# An antibody on the arginine-and-tryptophan face of a biotin attachment protein

The surface covered here is a patch of the biotin attachment protein from Micrococcaceae. It combines a greasy stretch (W23, F24, A25, P26), a basic corner (R28, H29), and an acidic edge (E62, E63) beside H59, L60 and V61. Proteins of this family carry the cofactor biotin on a lysine.

Target sequence: MSEILFPVLSEKNLEAGGTVATWFAPGRHRSGQDELIAELAVDKVDMEITAPEARTLTHLVEEGAIVKQQTVIATIG

The binder is an antibody Fv with a heavy and a light chain, each numbered sequentially from its first residue.

Starting binder: VH: EVKLVESGGGLVKPGGSLKLSCAASGFTFSSHSMSWVRQSPEKRLEWVAEVWKKGNYDYYPDTVTGRFTISRDNAKNILYLEMSSLRSEDTAMYYCTRPGNKPGSEGAMEYWGQGTLVTVSA VL: DILLTQSPASLSASVGETVTITCRASENINNKLAWYQQKQGKSPQLLVYNANTLAEGVPSRFSGSGSDTQFSLKINTLQPEDFGTYYCQHSKESPLTFGGGTKLEIK

Co-folded model of the target and the binder:
Amino acid sequence: MSEILFPVLSEKNLEAGGTVATWFAPGRHRSGQDELIAELAVDKVDMEITAPEARTLTHLVEEGAIVKQQTVIATIG
Amino acid sequence: EVKLVESGGGLVKPGGSLKLSCAASGFTFSSHSMSWVRQSPEKRLEWVAEVWKKGNYDYYPDTVTGRFTISRDNAKNILYLEMSSLRSEDTAMYYCTRPGNKPGSEGAMEYWGQGTLVTVSA
Amino acid sequence: DILLTQSPASLSASVGETVTITCRASENINNKLAWYQQKQGKSPQLLVYNANTLAEGVPSRFSGSGSDTQFSLKINTLQPEDFGTYYCQHSKESPLTFGGGTKLEIK
């Protein structure tokens, strides 16, 4: 099982974060490696997230959730 | 008020085909995955299909894979189930269901329609 | 596939009693368990999800508990409207599966 984290945005500002703007794949979906699974929004910049492994995706946060950097947003296992 | 109304059930011979519809109202249809759950005459419940809110992913158990196709029309707020190569064990009440759309509720069927009866008999 | 085994298959009880029914999973499903109530001639209705979270509108006399492989639904102070069949269902992975049901009858 691997954790998918909201990326590090600032090493100085630990409160930095954004939102999970869109899930492109559902929970319990068996993702292919490098499949596009989410889009994050940080200050009007969109960041795409892909699956690191060909395994089952589990969402840990809902769309629109405001999260801090390094929050676990999904698992692949 | 969430409302799910199934139609299209009936009597069909083995090997036949049927297309079920579910009219949805009272919520933003395109924000939810949708599922079909069937209940046998013996009262056993079986999940038989789910389609992602965007319509591009669909999921089935092995019991119906290759024979059933779930689809949705987000402009009309209609969920479909196309069934082919029907067998006697497909006889059941078919329910349109709406799963939750949050991490804690995604697999739970929050709302159920009244069901439509499919009978497969020679 | 994950098998859910419900116990008992049927149960008789009087109004005002407290009953507990159980659901055992064949493998660890964490807290990904839901409970449904089906009254005679009606569709199932969601009671509990995430093992212990009551669905909207469900009376507080219902409670769910358990994790991993062992789960229970408790109904305090049974009311006449509580008689029917109860099903557990997991959502840990595809395919989703249901337990065989527990029929709760009035004594």
């Amino acid at each position: 099982m691997s954790e998918i984290l909201f990326p590090v945005l600032s090493e100085k500002n630990l409160e930095a974060g954004g939102t999970v703007a869109t899930w492109f794949a559902p929970g319990r979906h068996r993702s292919g490696q490098d499949e596009l699974i989410a889009e994050l929004a940080v200050d009007k910049v969109d960041m795409e997230i892909t699956a690191p492994e060909a395994r089952t995706l589990t969402h840990l946060v809902e769309e629109g959730a405001i999260v801090k950097q390094q929050t676990v947003i999904a698992t692949i296992g | 008020e969430v409302k799910l109304v199934e139609s299209g059930g009936g009597l069909v011979k083995p090997g036949g085909s049927l297309k079920l519809s579910c009219a949805a109202s009272g919520f933003t249809f395109s924000s939810h995955s949708m599922s079909w759950v069937r209940q046998s005459p013996e009262k056993r419940l079986e999940w038989v299909a789910e389609v992602w809110k965007k319509g591009n992913y669909d999921y089935y158990p092995d019991t119906v894979t290759g024979r059933f196709t779930i689809s949705r029309d987000n402009a009309k707020n209609i969920l479909y189930l196309e069934m082919s190569s029907l067998r006697s064990e497909d006889t059941a009440m078919y329910y349109c269901t709406r799963p939750g759309n949050k991490p804690g509720s995604e697999g739970a069927m929050e709302y159920w329609g009244q069901g439509t009866l499919v009978t497969v008999s020679a | 596939d994950i098998l859910l085994t419900q116990s008992p298959a049927s149960l008789s009880a009087s109004v005002g009693e407290t009953v507990t029914i159980t659901c055992r999973a064949s493998e660890n499903i964490n807290n990904k368990l839901a409970w449904y109530q089906q009254k005679q001639g009606k569709s199932p209705q969601l009671l509990v999800y995430n093992a212990n979270t009551l669905a909207e509108g469900v009376p507080s006399r219902f409670s769910g508990s358990g994790s991993d492989t062992q789960f229970s639904l408790k109904i305090n102070t049974l009311q006449p409207e509580d008689f029917g069949t109860y099903y557990c269902q997991h959502s840990k992975e595809s395919p989703l599966t249901f337990g065989g049901g527990t029929k709760l009858e009035i004594k």

Nothing here was tested at the bench: the structures and the effects on binding are all model predictions.

At the start, CDR-H2 does much of the work. Heavy W52 lies against W23, F24, A25 and P26; heavy E50 forms a salt bridge with R28, and heavy K53 one with E63. Heavy Y57 and Y59 cover P26 and hydrogen-bond to E35 and H29 respectively. From CDR-H3, heavy K102 pairs with E62, P103 covers H59 through E62, and E106 hydrogen-bonds to H59. Light L96 rests on R28. This design is the first incumbent; each step below changes the incumbent of the moment.

## Step 1: heavy E50->D + heavy E106->Y

Applied to the incumbent, heavy E50->D + heavy E106->Y is predicted to disfavor binding. The incumbent stays. Heavy E50 had its salt bridge with R28, and heavy E106 its hydrogen bond to H59. The model cannot place the changed interface with confidence, so no new contacts can be read. Aspartate keeps the charge but is shorter, while tyrosine gives up a charge near a basic corner; either could plausibly hurt, and the pair cannot be separated.

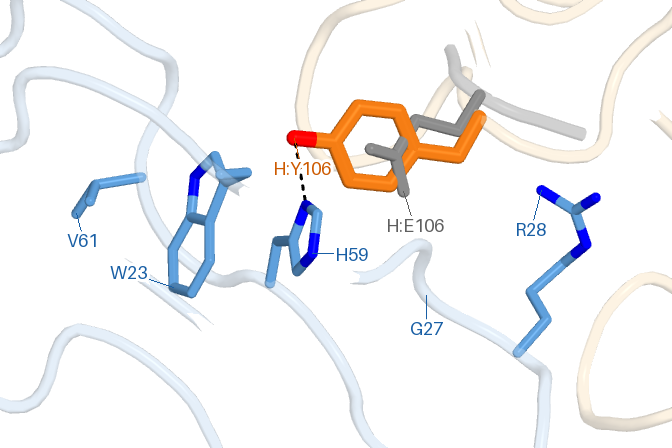
Heavy E106->Y with target residues W23, G27, R28, H59 and V61; the old side chain is gray, the new one orange and the target blue. Throughout, dashed lines are the polar contacts of just the one model drawn; only those that persist from model to model count as bonds in the text.

## Step 2: heavy Y59->Q + heavy G107->S + light E93->Q

It is through heavy Y59->Q + heavy G107->S + light E93->Q that the binder is modified, and its predicted affinity for the target falls. The incumbent is kept. Heavy Y59 had covered P26 and hydrogen-bonded to H29; heavy G107 and light E93 only came near R28. Again the new arrangement is too uncertain to describe. Glutamine lacks tyrosine's aromatic ring, a likely loss against P26, but the blame may be shared among the three.

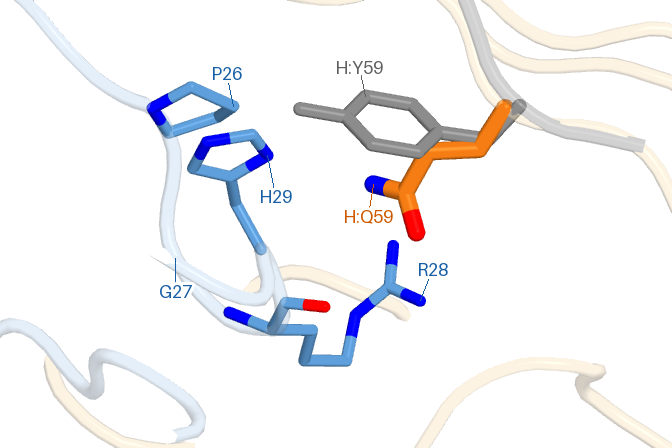
Heavy Y59->Q with target residues P26, G27, R28 and H29.

## Step 3: heavy P103->G + light L96->I

Carrying heavy P103->G + light L96->I, the complex with the target is predicted to be less stable than the incumbent, which remains in place. Heavy P103 had covered H59, L60, V61 and E62, and light L96 had rested on R28. No trustworthy new pose emerges. Glycine has no side chain to cover that four-residue stretch, which probably matters, though the leucine-to-isoleucine swap may contribute too.

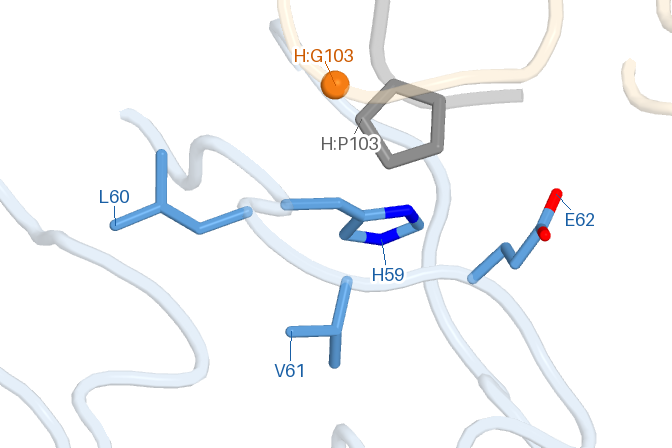
Heavy P103->G with target residues H59, L60, V61 and E62.

## Step 4: heavy A108->S

With heavy A108->S installed, the binder should prove, by prediction, an equivalent one. The incumbent is unchanged. Position 108 in CDR-H3 has no lasting contact with the target, either as alanine or as serine. A small polar side chain replacing a small apolar one, away from the contact surface, would be expected to change little.

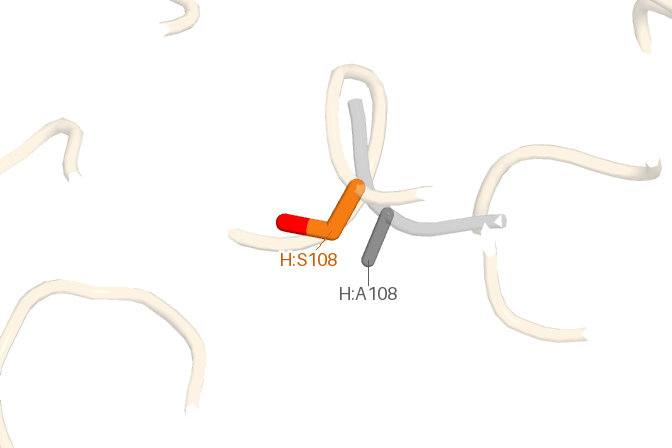
Heavy A108->S, with no target residue close enough to be drawn.

## Step 5: heavy P99->L + light S94->G

One would expect the heavy P99->L + light S94->G variant to bind the target more tightly than the incumbent. It becomes the new incumbent. Neither original residue had a lasting contact, and the replacements merely approach R28. Around them, heavy E50 gains a hydrogen bond to H29 and light E93 one to T56, while heavy Y57 loses its packing on H29 and heavy Y59 its hydrogen bond there. The smaller glycine may let the light chain settle closer, but the two changes arrive together and the credit stays shared.

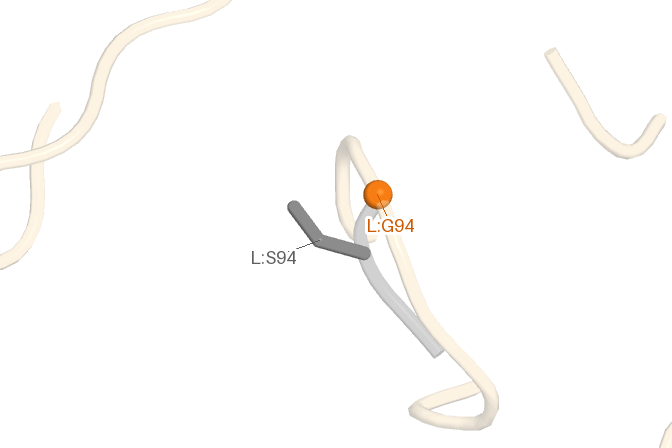
Light S94->G, with no target residue close enough to be drawn.

## Step 6: heavy K54->F + heavy A108->S + light E93->D

The heavy K54->F + heavy A108->S + light E93->D variant binds the target much better, probably, according to the model. It takes over as incumbent. Heavy K54 had only skirted T22, W23 and F24; heavy F54 packs against T22 and F24. Heavy S108 still touches nothing, and light D93 gives up the hydrogen bond to T56, staying merely nearby. An aromatic side chain suits this greasy stretch better than a lysine, so F54 is the likeliest source of the gain, though it was not tried alone.

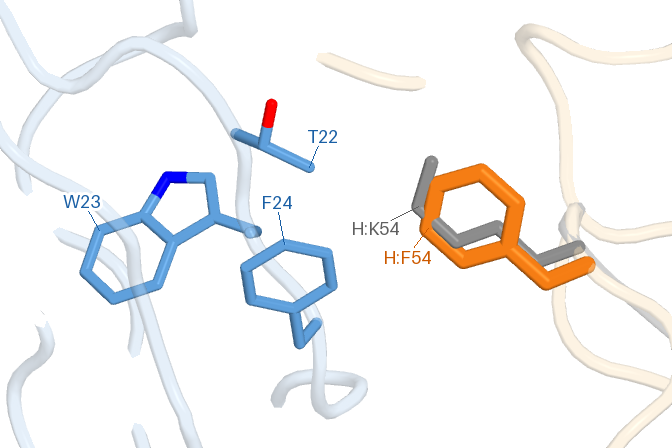
Heavy K54->F with target residues T22, W23 and F24.

## Step 7: heavy W52->M + heavy P103->L

Applied to the incumbent, heavy W52->M + heavy P103->L is predicted to disfavor binding strongly. The incumbent holds. Heavy W52 had covered W23, F24, A25 and P26, with its side chain also hydrogen-bonding to the backbone of F24; heavy P103 had covered H59 through E62. The model loses a confident pose. Methionine has neither the ring nor the hydrogen-bonding group of tryptophan, a plausible cause, but the leucine cannot be cleared.

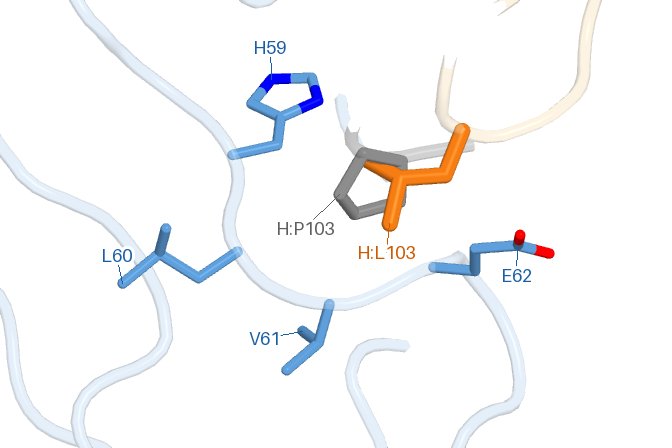
Heavy P103->L with target residues H59, L60, V61 and E62.

## Step 8: heavy G107->D

It is through heavy G107->D that the binder is modified, and its predicted affinity for the target falls steeply. The incumbent stays. Glycine had only approached R28; aspartate packs on it and forms a salt bridge. Meanwhile heavy E50 loses its hydrogen bond to H29, and the backbone of heavy E106 loses one to R28. On paper the new salt bridge should help, so the contacts do not explain the size of the drop. Perhaps this tight spot has no room for a side chain.

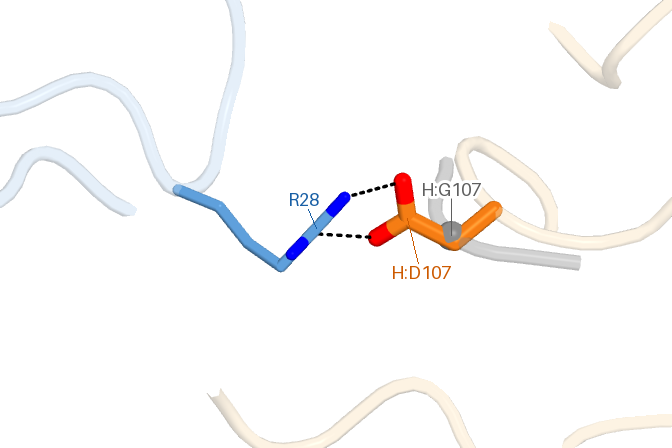
Heavy G107->D with target residue R28.

## Step 9: heavy G107->S

Carrying heavy G107->S, the complex with the target is predicted to be much less stable than the incumbent, which is retained. Serine hydrogen-bonds to R28, where glycine made no firm contact. The surrounding shifts match those seen with aspartate, including the same two lost hydrogen bonds. A small neutral side chain thus fares badly as well, which fits the idea that size, rather than charge, is the difficulty here.

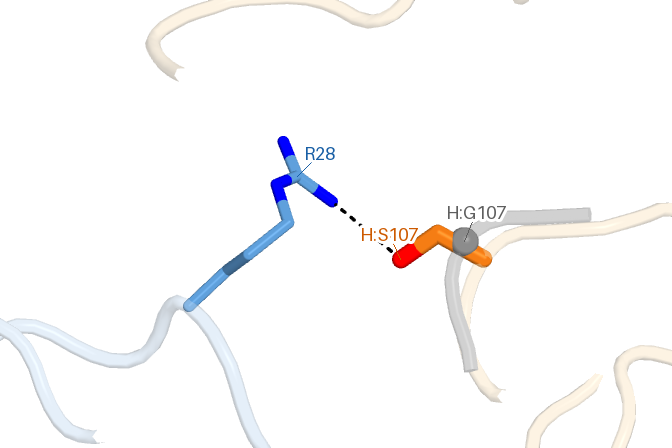
Heavy G107->S with target residue R28.

## Step 10: light G94->S

With light G94->S installed, the binder should prove, by prediction, an inferior one. The incumbent remains. This change restores the serine of the starting design, and the slight approach to R28 disappears. So little contact is lost that the contacts alone explain the result poorly; the extra bulk may keep the loop from sitting close.

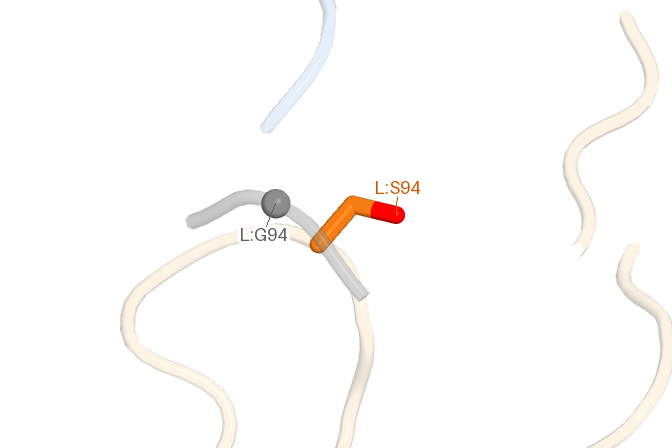
Light G94->S, with no target residue close enough to be drawn.

## Step 11: heavy Y57->P

One would expect the heavy Y57->P variant to bind the target much more weakly than the incumbent, which keeps its place. Heavy Y57 had packed on P26 and E35 and hydrogen-bonded to E35. With proline, no reliable pose is found. Proline has no aromatic ring and no side-chain group for hydrogen bonding, so both of tyrosine's roles are probably lost.

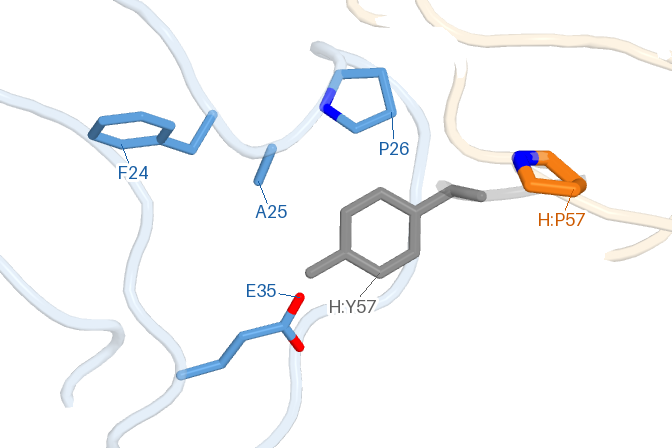
Heavy Y57->P with target residues F24, A25, P26 and E35.

## Step 12: heavy E106->D

The heavy E106->D variant binds the target about equally, probably, in the model's view. The incumbent is not replaced. Glutamate had hydrogen-bonded to H59 and packed on it, while its backbone hydrogen-bonded to R28. Aspartate keeps only the backbone bond. Elsewhere, heavy Y57 gains packing on A25 and H29, and heavy Y59 regains its hydrogen bond to H29 as heavy E50 loses its own. Retaining the negative charge beside a basic corner may be what counts.

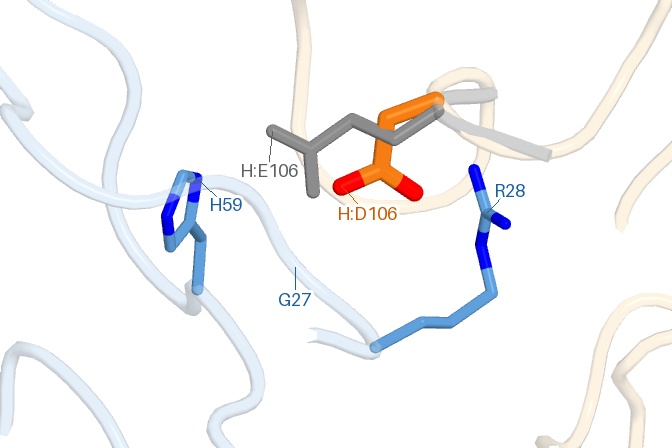
Heavy E106->D with target residues G27, R28 and H59.

## Step 13: light K92->G

Applied to the incumbent, light K92->G is predicted to favor binding. It becomes the new incumbent. Lysine had no lasting contact; glycine's backbone hydrogen-bonds to R28. Light G94 now makes backbone hydrogen bonds to R28 too, one of them to the arginine's own backbone, and light D93 packs on T56. The backbone bond from heavy E106 to R28 is lost. Removing a long, positively charged side chain probably lets the loop approach the arginine.

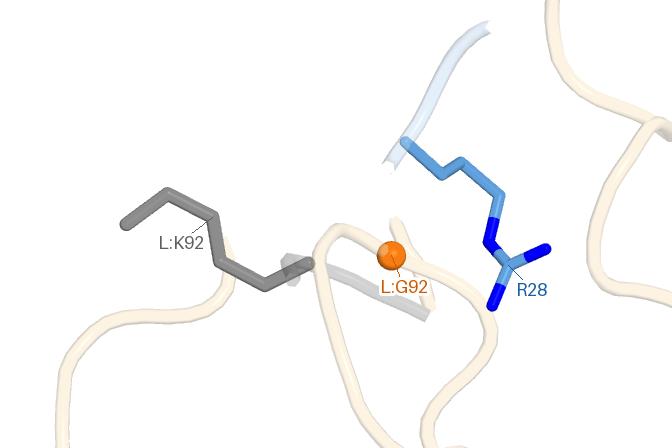
Light K92->G with target residue R28.

## Step 14: light L96->K

It is through light L96->K that the binder is modified, and its predicted affinity for the target falls far. The incumbent stands. Leucine had rested on R28; lysine puts a second positive charge near it. Heavy E50 also loses its hydrogen bond to H29 and its packing there, though the salt bridge with R28 is not among the losses. Repulsion between like charges is the simplest likely reason.

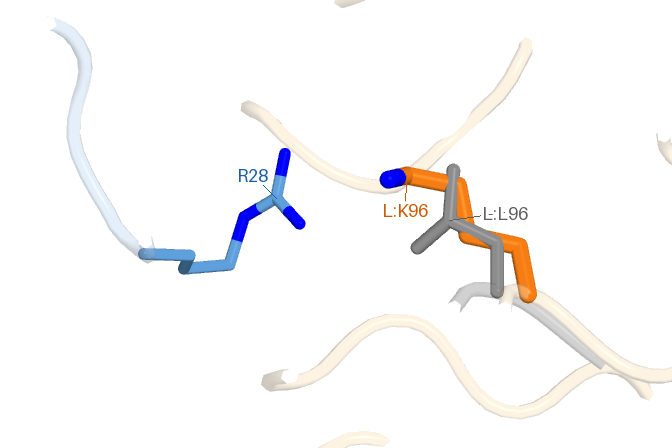
Light L96->K with target residue R28.

## Step 15: heavy W52->Y + heavy E106->F + light G94->F

Carrying heavy W52->Y + heavy E106->F + light G94->F, the complex with the target is predicted to be much less stable than the incumbent, which is kept. Heavy Y52 still covers W23, F24, A25 and P26, its side chain now hydrogen-bonding to the backbone of W23 instead of F24. Heavy F106 packs on H59 without the hydrogen bond. Light F94 packs on R28, but both backbone bonds made by glycine vanish. Bulk at light 94 is a plausible culprit, yet the three effects remain entangled.

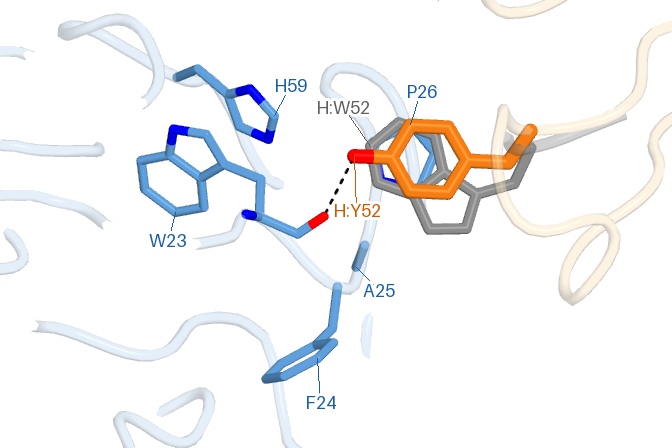
Heavy W52->Y with target residues W23, F24, A25, P26 and H59.

## Step 16: light D93->E

With light D93->E installed, the binder should prove, by prediction, an equivalent one. The incumbent is unchanged. Aspartate had packed on T56; the longer glutamate packs on T56 and R28. The negative charge is the same in both, which may be why the added reach changes so little.

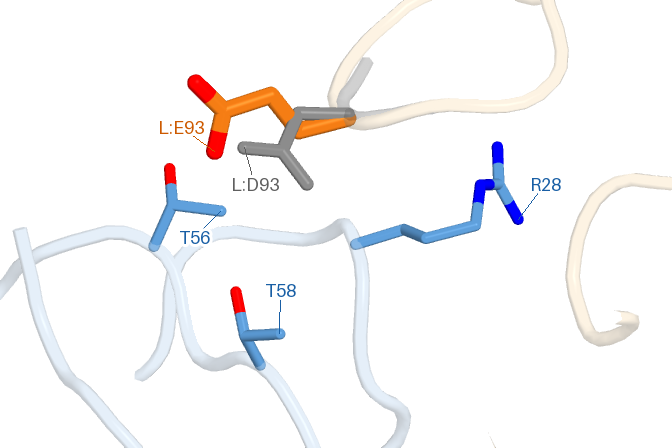
Light D93->E with target residues R28, T56 and T58.

## Step 17: heavy P103->L + heavy E106->I + light G92->N

One would expect the heavy P103->L + heavy E106->I + light G92->N variant to bind the target much more weakly than the incumbent, which survives. Heavy L103 still covers H59 through E62 and adds a backbone hydrogen bond to E62. Light N92 keeps its backbone bond to R28, but light G94 loses its backbone-to-backbone one. Heavy I106 leaves H59 and packs on R28. Loss of the negative charge at heavy 106 is a likely contributor, though not an isolated one.

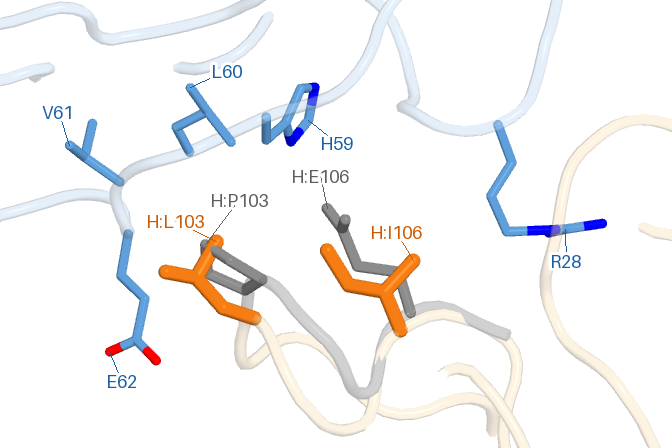
Heavy P103->L + heavy E106->I with target residues R28, H59, L60, V61 and E62.

## The best design

The overall best is the incumbent set at step 13. It carries heavy P99->L, K54->F and A108->S with light S94->G, E93->D and K92->G, and is predicted to bind far better than the start.

Best binder: VH: EVKLVESGGGLVKPGGSLKLSCAASGFTFSSHSMSWVRQSPEKRLEWVAEVWKFGNYDYYPDTVTGRFTISRDNAKNILYLEMSSLRSEDTAMYYCTRLGNKPGSEGSMEYWGQGTLVTVSA VL: DILLTQSPASLSASVGETVTITCRASENINNKLAWYQQKQGKSPQLLVYNANTLAEGVPSRFSGSGSDTQFSLKINTLQPEDFGTYYCQHSGDGPLTFGGGTKLEIK

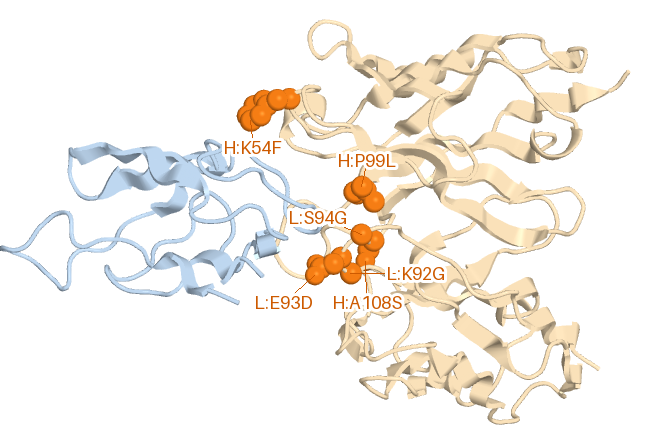
The whole final complex, with the target pale blue, the binder pale orange and the side chains that differ from the start shown as orange spheres.

## What this target wants from a binder

For the greasy stretch from T22 to P26, the predictions favor broad aromatic side chains from CDR-H2. Heavy W52 and Y57 anchor it, and F54 probably extends it. Proline at 57 is clearly disfavored; the replacements at 52, methionine and tyrosine, failed only in company, so their own cost is unknown. Heavy Y59 also looks worth keeping, on similarly shared evidence.

For the basic corner, the predictions favor negative charge on the heavy chain and a small, close-fitting light-chain loop. Heavy E50 pairs with R28. At heavy 106 either acid serves, while tyrosine, phenylalanine and isoleucine all appeared in losing combinations. Glycine is preferred at light 92 over lysine and at light 94 over serine. Light 93 accepts aspartate or glutamate equally, and light 96 should stay apolar, certainly not lysine. Heavy 107 should remain glycine: even side chains that bond to R28 are disfavored there.

Along H59 to E62, heavy P103 is the safe choice, although glycine and leucine were never tried alone. Heavy K53 and K102 face the acidic E63 and E62, where positive charge makes sense, but neither was varied. Heavy 108, out of contact, tolerates alanine or serine. The broader caution is that a new contact is no guarantee of a gain: at heavy 107, added bonds came with large predicted losses.